# Designing a minibinder against a putative thioredoxin

The target was a putative thioredoxin from Hyphomicrobiales, possibly one domain of the full protein. The site lay toward its C-terminus, where helices and loops mix hydrophobic and basic side chains.

Target sequence: MKDDPKNIPVIVGLATCLFEMGDVDKAHTLLDDASVDNKEDPRIKAVLARIKLGEQVKKLADPVVLEKRVEKNPDNHQARFDLAIVYNAQGKHAAAADTLLTIIEADRNWKDGDACKQLLQFFDIWGPKNKVTCSARRKLSALLFS

Starting binder: SELKIIMLIAEDIFEFLEEEAEDGDKEEALELLEEVLENYFDFFKENSGSESAEFVKEFLRRLEELYEKVKNN

In silico complex, binder last:
Amino acid sequence: MKDDPKNIPVIVGLATCLFEMGDVDKAHTLLDDASVDNKEDPRIKAVLARIKLGEQVKKLADPVVLEKRVEKNPDNHQARFDLAIVYNAQGKHAAAADTLLTIIEADRNWKDGDACKQLLQFFDIWGPKNKVTCSARRKLSALLFS
Amino acid sequence: SELKIIMLIAEDIFEFLEEEAEDGDKEEALELLEEVLENYFDFFKENSGSESAEFVKEFLRRLEELYEKVKNN
């Protein structure tokens, strides 16, 4: 199984299953072993990003709490950023993208561009041809040059 | 580091367009290219005397080169 690039779909599938079962250390070990020769493989990068985000989500507040924080103070970019991560975990990709785009439109330099960086990471996870990825990329492009 | 952020976004757009030009929907790639080029002219006019202008010139050159490559294939 180790060091065999043709088994990448198997490795990604197994790592996903291990992560979903709560065996985070095993998932990381499997992916670390596989990435020695496959570090730039987009499928390896995507599953690593998914696992990282899944771990972050466990530490974040309930979306209802985050939504109330944003309602109370629409300029609370940190609450909005955290909410985007939670929306992605719920499969609400369009909401996640729009939430980050709202930060970028208001202040694209917020925390050294973290909202932009996170949106680009979501593109890696969703895939380049995903409809939300394409739509958000167009919106991001328009903001870049406005 | 506004320039750094602009560079990250520009590289994502360029990578996507290269992939669509080779293996994907050339029509969609051309649409995005035209939209980016159109938006670029407004940005360039507003930033022509800035550090960002050099990056934007090089980005435009890369996009126009890619556009001709896709259009002619």

All structures and binding outcomes here were computed rather than measured. The starting binder, the first working design, had no reliable placement on the target. Substitutions are always in the binder, and residues numbered above 100 are always the target's.

## Round 1: D to Y at position 12, N to S at 39

This pair was worth a look because it impaired predicted binding. Neither version docked convincingly, so contacts could not explain the loss.

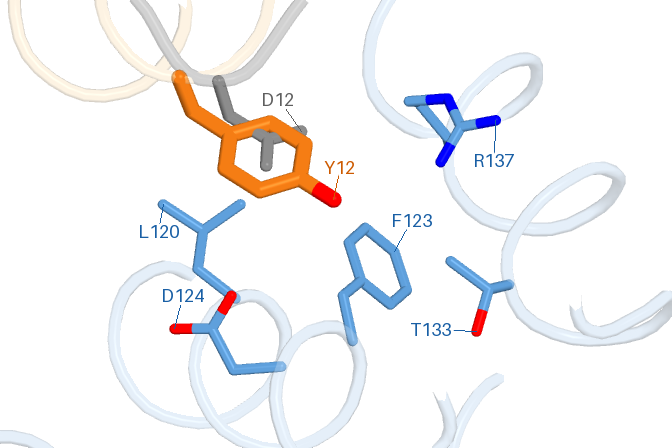
D to Y at position 12 (old side chain gray, new orange), with target L120, F123 and R137 in blue. In every panel, a dashed line is a polar contact in that particular model; the text follows the consensus of the predictions, so the two can differ.

## Round 2: F to W at position 16, E to Y at 35, D to S at 42

When these were introduced, the modelled complex was tighter, and they entered the working design. A defined pose emerged, with W16 on helix 1 against target R137 and R138, plausibly because a broad indole ring suits arginine side chains. Y35 and S42, on helix 2, made no consistent contact, though their contribution could not be excluded.

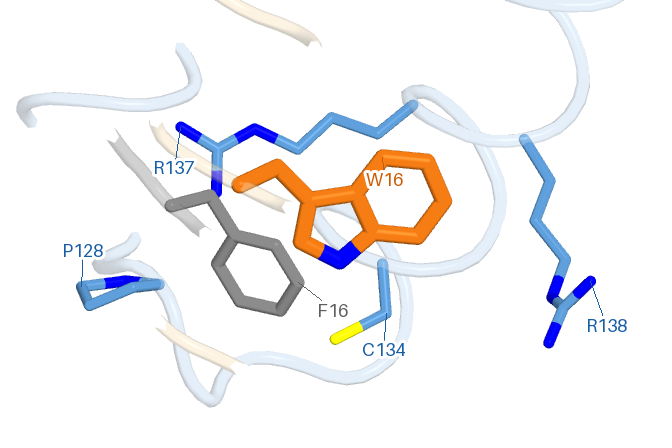
F to W at position 16, with target R137 and R138.

## Round 3: L to F at position 8, F to M at 43

This variant's predicted grip was far looser than before. L8 had rested against target K117 and F43 against target F145, but the pose became uncertain. Extra bulk on helix 1 or a lost aromatic pairing on helix 2 could have been responsible.

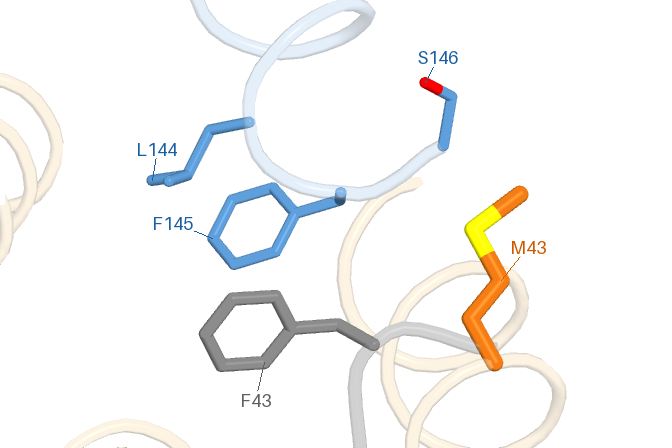
F to M at position 43, overlaid on the earlier pose, with target F145.

## Round 4: E to L at position 2, F to T at 43

These substitutions left the computed hold far looser than the working design's, with no dependable pose. Leucine could not reproduce E2's hydrogen bond to target N109, and threonine probably offered F145 too little surface.

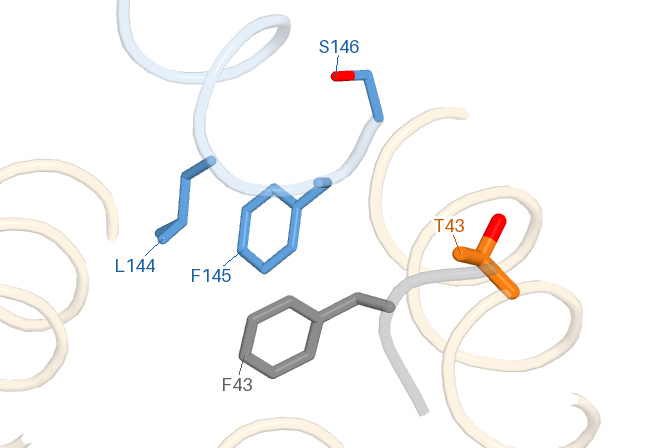
F to T at position 43, overlaid on the earlier pose, with target F145.

## Round 5: I to K at position 13, Y to W at 40

This pair greatly weakened predicted affinity, and placement became unreliable. I13 had lain against target S141 and F145, with Y40 also meeting F145. A long cation or a larger ring may have fitted poorly there.

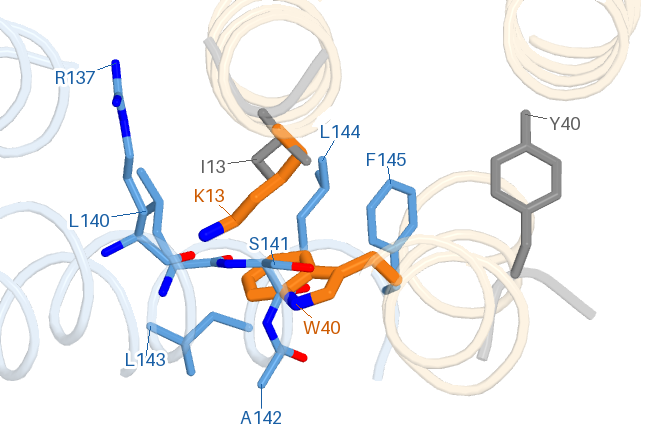
I to K at position 13 and Y to W at 40, overlaid on the earlier pose, with target S141 and F145.

## Round 6: D to S at position 12, F to A at 59

With these changes, the modelled association seemed to deteriorate sharply, leaving no clear pose. D12 had touched target L120 and F123 and formed a salt bridge with R137, which neutral serine cannot do. F59, on helix 3, had only grazed F145, but may have supported the binder's fold.

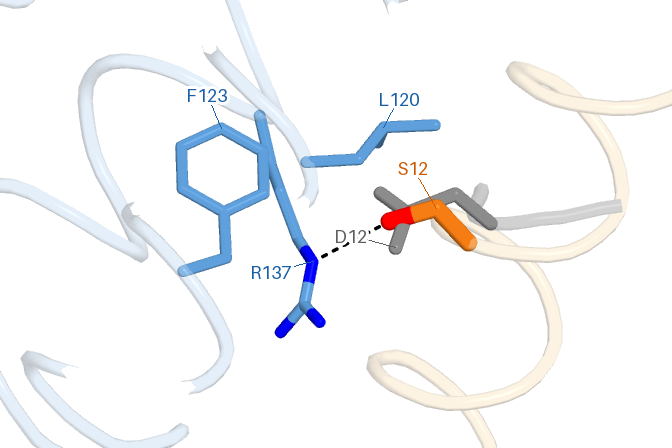
D to S at position 12, with target L120, F123 and R137.

## Round 7: I to V at position 9, D to Q at 12

This combination merited attention because it severely impaired predicted binding. I9 had sat against target C116, L140 and L144, whereas the variant found no settled position. Valine presumably reached that hydrophobic patch less well, and glutamine removed the charge facing R137.

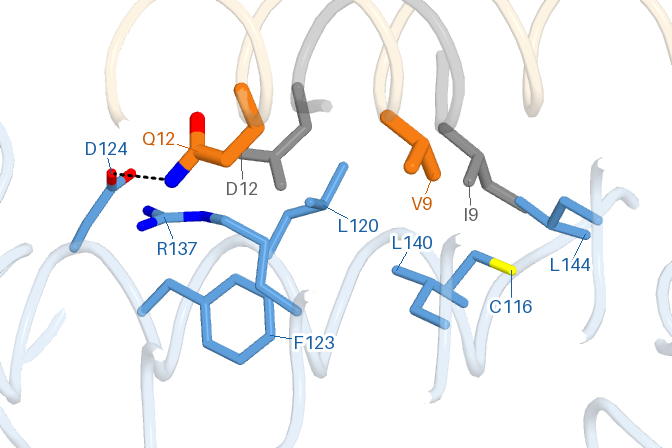
I to V at position 9 and D to Q at 12, with target C116, R137 and L140.

## Round 8: D to S at position 12, I to D at 13

When both went in, the computed complex was much weaker and its geometry uncertain. D12's salt bridge to target R137 and I13's packing against S141 and F145 were given up together, so neither substitution could be blamed alone.

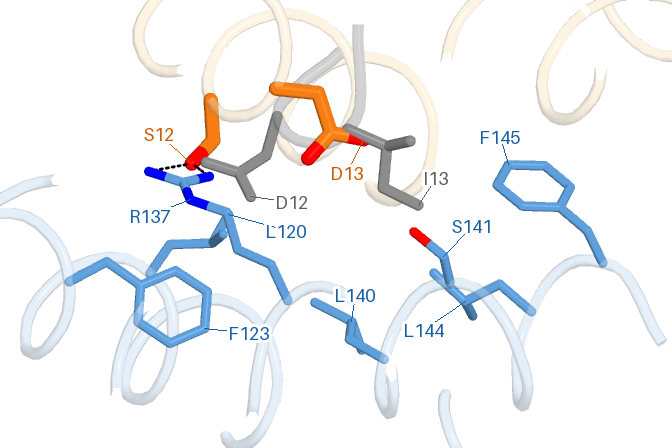
D to S at position 12 and I to D at 13, with target R137, S141 and F145.

## Round 9: I to M at position 6, D to R at 12, Y to E at 40

The triple variant's expected grip was far looser, without a credible pose. I6 had contacted target L144. Arginine at 12 probably repelled R137, while glutamate at 40 replaced an aromatic partner of F145 with a charge.

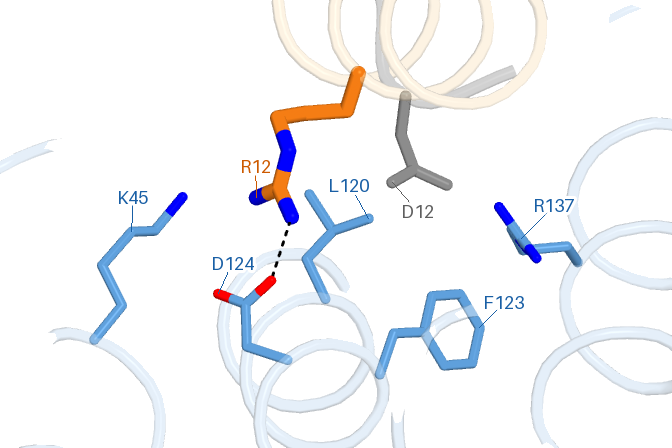
D to R at position 12, with target L120, D124 and R137.

## Round 10: E to D at position 2, E to R at 46

These left the predicted hold tighter and were carried forward. The shorter D2 kept the hydrogen bond to target N109 and added a salt bridge to R108. E46 had made no lasting contact, but R46 hydrogen-bonded to the backbone of target L144 and S146, perhaps tethering helix 2. Elsewhere, binder E28 paired with R138 and Y35 met A142, while E19 left P128.

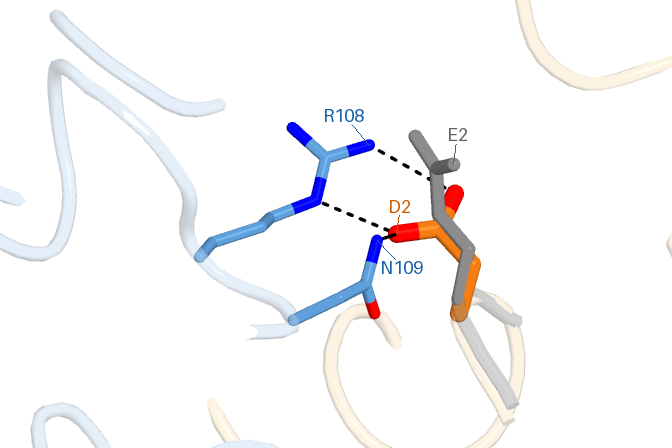
E to D at position 2, with target R108 and N109.

## Round 11: I to F at position 9, I to H at 13

This pair weakened predicted affinity. F9 kept target L140 and L144 but traded C116 for R137, S141 and F145, while H13 lost isoleucine's packing and only brushed R137. The pose shifted, possibly to accommodate the larger ring at 9, and binder I6 left R108 and L144 for F145.

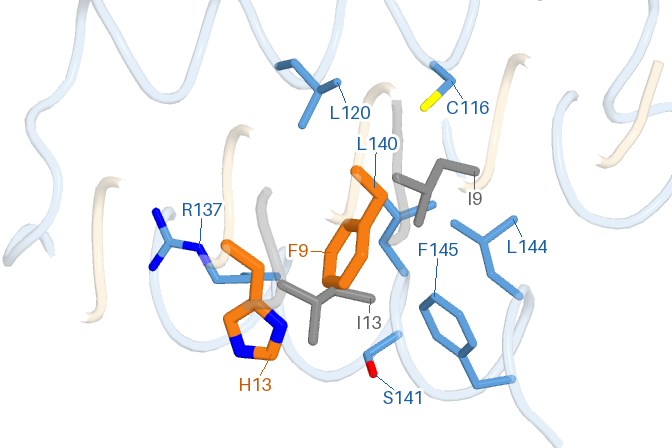
I to F at position 9 and I to H at 13, with target L140, L144 and F145.

## Round 12: E to K at position 11, D to I at 23

With these helix 1 substitutions, the modelled association seemed to deteriorate greatly. Position 11 made no stable contact either way, and position 23 lost only a glancing touch with target K129. The contacts did not explain so large a drop.

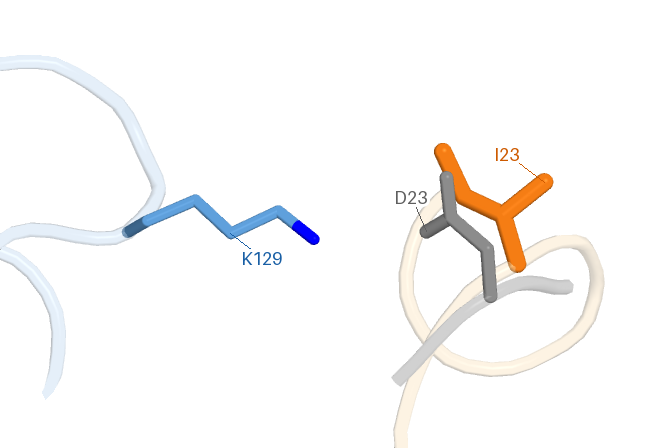
D to I at position 23, with target K129.

## Round 13: I to D at position 13, E to Q at 15

This pair was worth a look because it improved predicted binding, giving a new working design. D13 replaced isoleucine's packing with a hydrogen bond to target S141, and Q15 brushed R137, where E15 had made no regular contact. Binder I6 and I9 gained F145, and I9 also L120, perhaps compensating for the missing isoleucine, although D2 lost its salt bridge. Unlike in round 8, D13 had D12 beside it, which may have mattered, but other positions differed too.

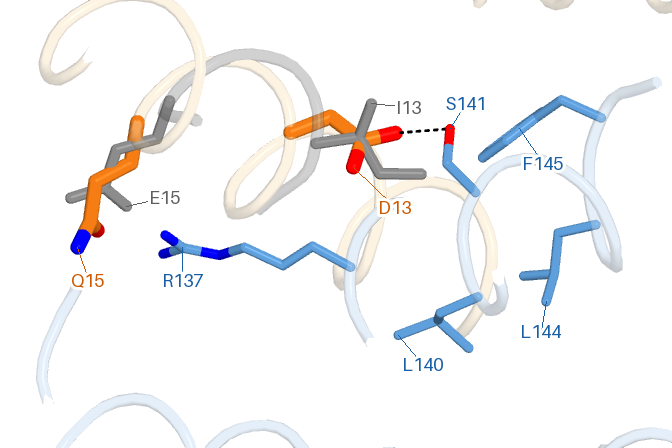
I to D at position 13 and E to Q at 15, with target R137, S141 and F145.

## Round 14: D to I at position 23, Y to F at 40

When these were introduced, the predicted complex was far weaker and lacked a trustworthy pose. D23 had no persistent contact, and phenylalanine retained the ring that had met target F145. The tyrosine hydroxyl or the surface charge may have mattered in ways the contacts did not show.

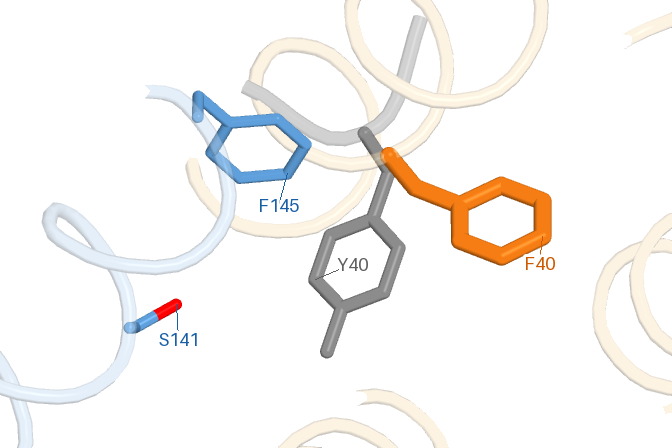
Y to F at position 40, with target S141 and F145.

## Round 15: I to V at position 9, E to K at 11, Y to F at 40

This variant's computed grip was much looser, and its placement unresolved. I9 had by then spanned target C116, L120, L140, L144 and F145, so shortening it was plausibly costly. However, each of these substitutions had appeared in an earlier loss, and none was tested alone.

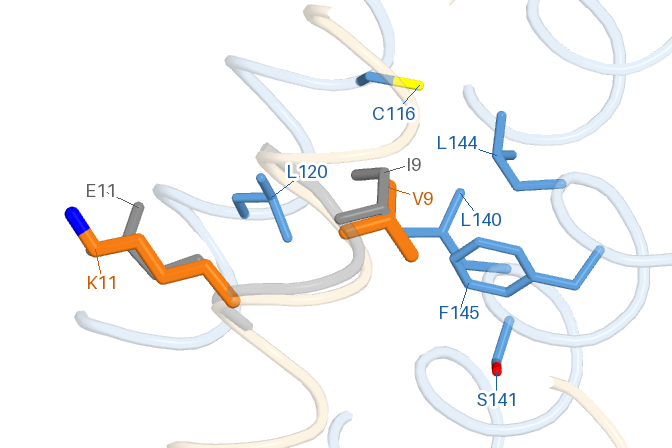
I to V at position 9 and E to K at 11, with target C116, L120 and L140.

## Round 16: D to S at position 12, F to S at 43

The two serines left the predicted hold far looser. The binder stayed docked, with S12 hydrogen-bonding to target R137 in place of the salt bridge and S43 still touching F145. However, I9 lost L120 and F145, and W16 lost R138. New salt bridges from binder D2 and D13 apparently could not offset the poorer packing.

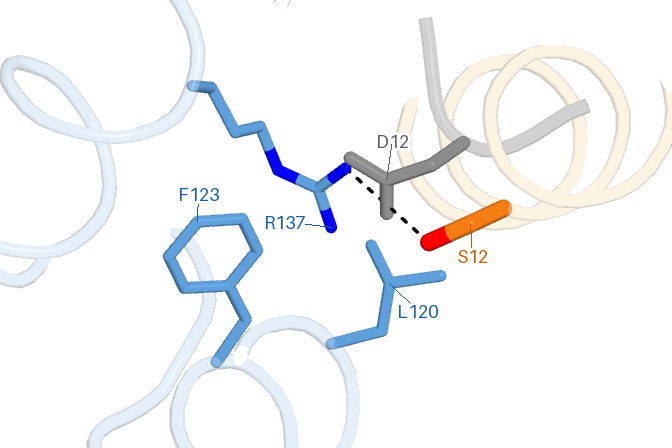
D to S at position 12, with target L120, F123 and R137.

## What this target wants from a binder

The best design came from round 13 and was predicted to bind far better than the start. It combined the substitutions of rounds 2, 10 and 13.

Final binder: SDLKIIMLIAEDDFQWLEEEAEDGDKEEALELLEYVLENYFSFFKRNSGSESAEFVKEFLRRLEELYEKVKNN

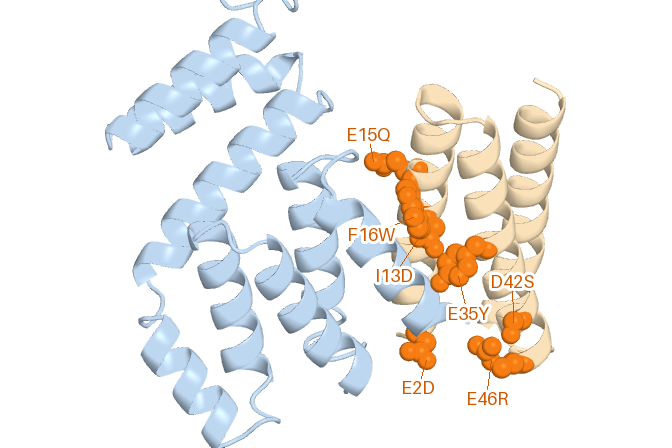
The final complex, with the target pale blue, the binder pale orange and side chains changed from the start as orange spheres.

The predictions favored an aliphatic face on helix 1 (I5, I6, L8 and I9), with I9 central in the target's hydrophobic patch. Around it they favored acids at 12 and 19 for target R137, tryptophan at 16 against R137 and R138, and short hydrogen-bond acceptors at 2 and 13 for N109 and S141. On helix 2, they favored aromatic Y40 and F43 beside N39 around target F145, with R46 reaching the target's C-terminal backbone.

They disfavored variants that removed the acid at 12, resized I9, replaced Y40 or F43, put lysine or histidine at 13, or carried K11 or I23. Because substitutions always came in groups, these preferences for individual positions remained inferences.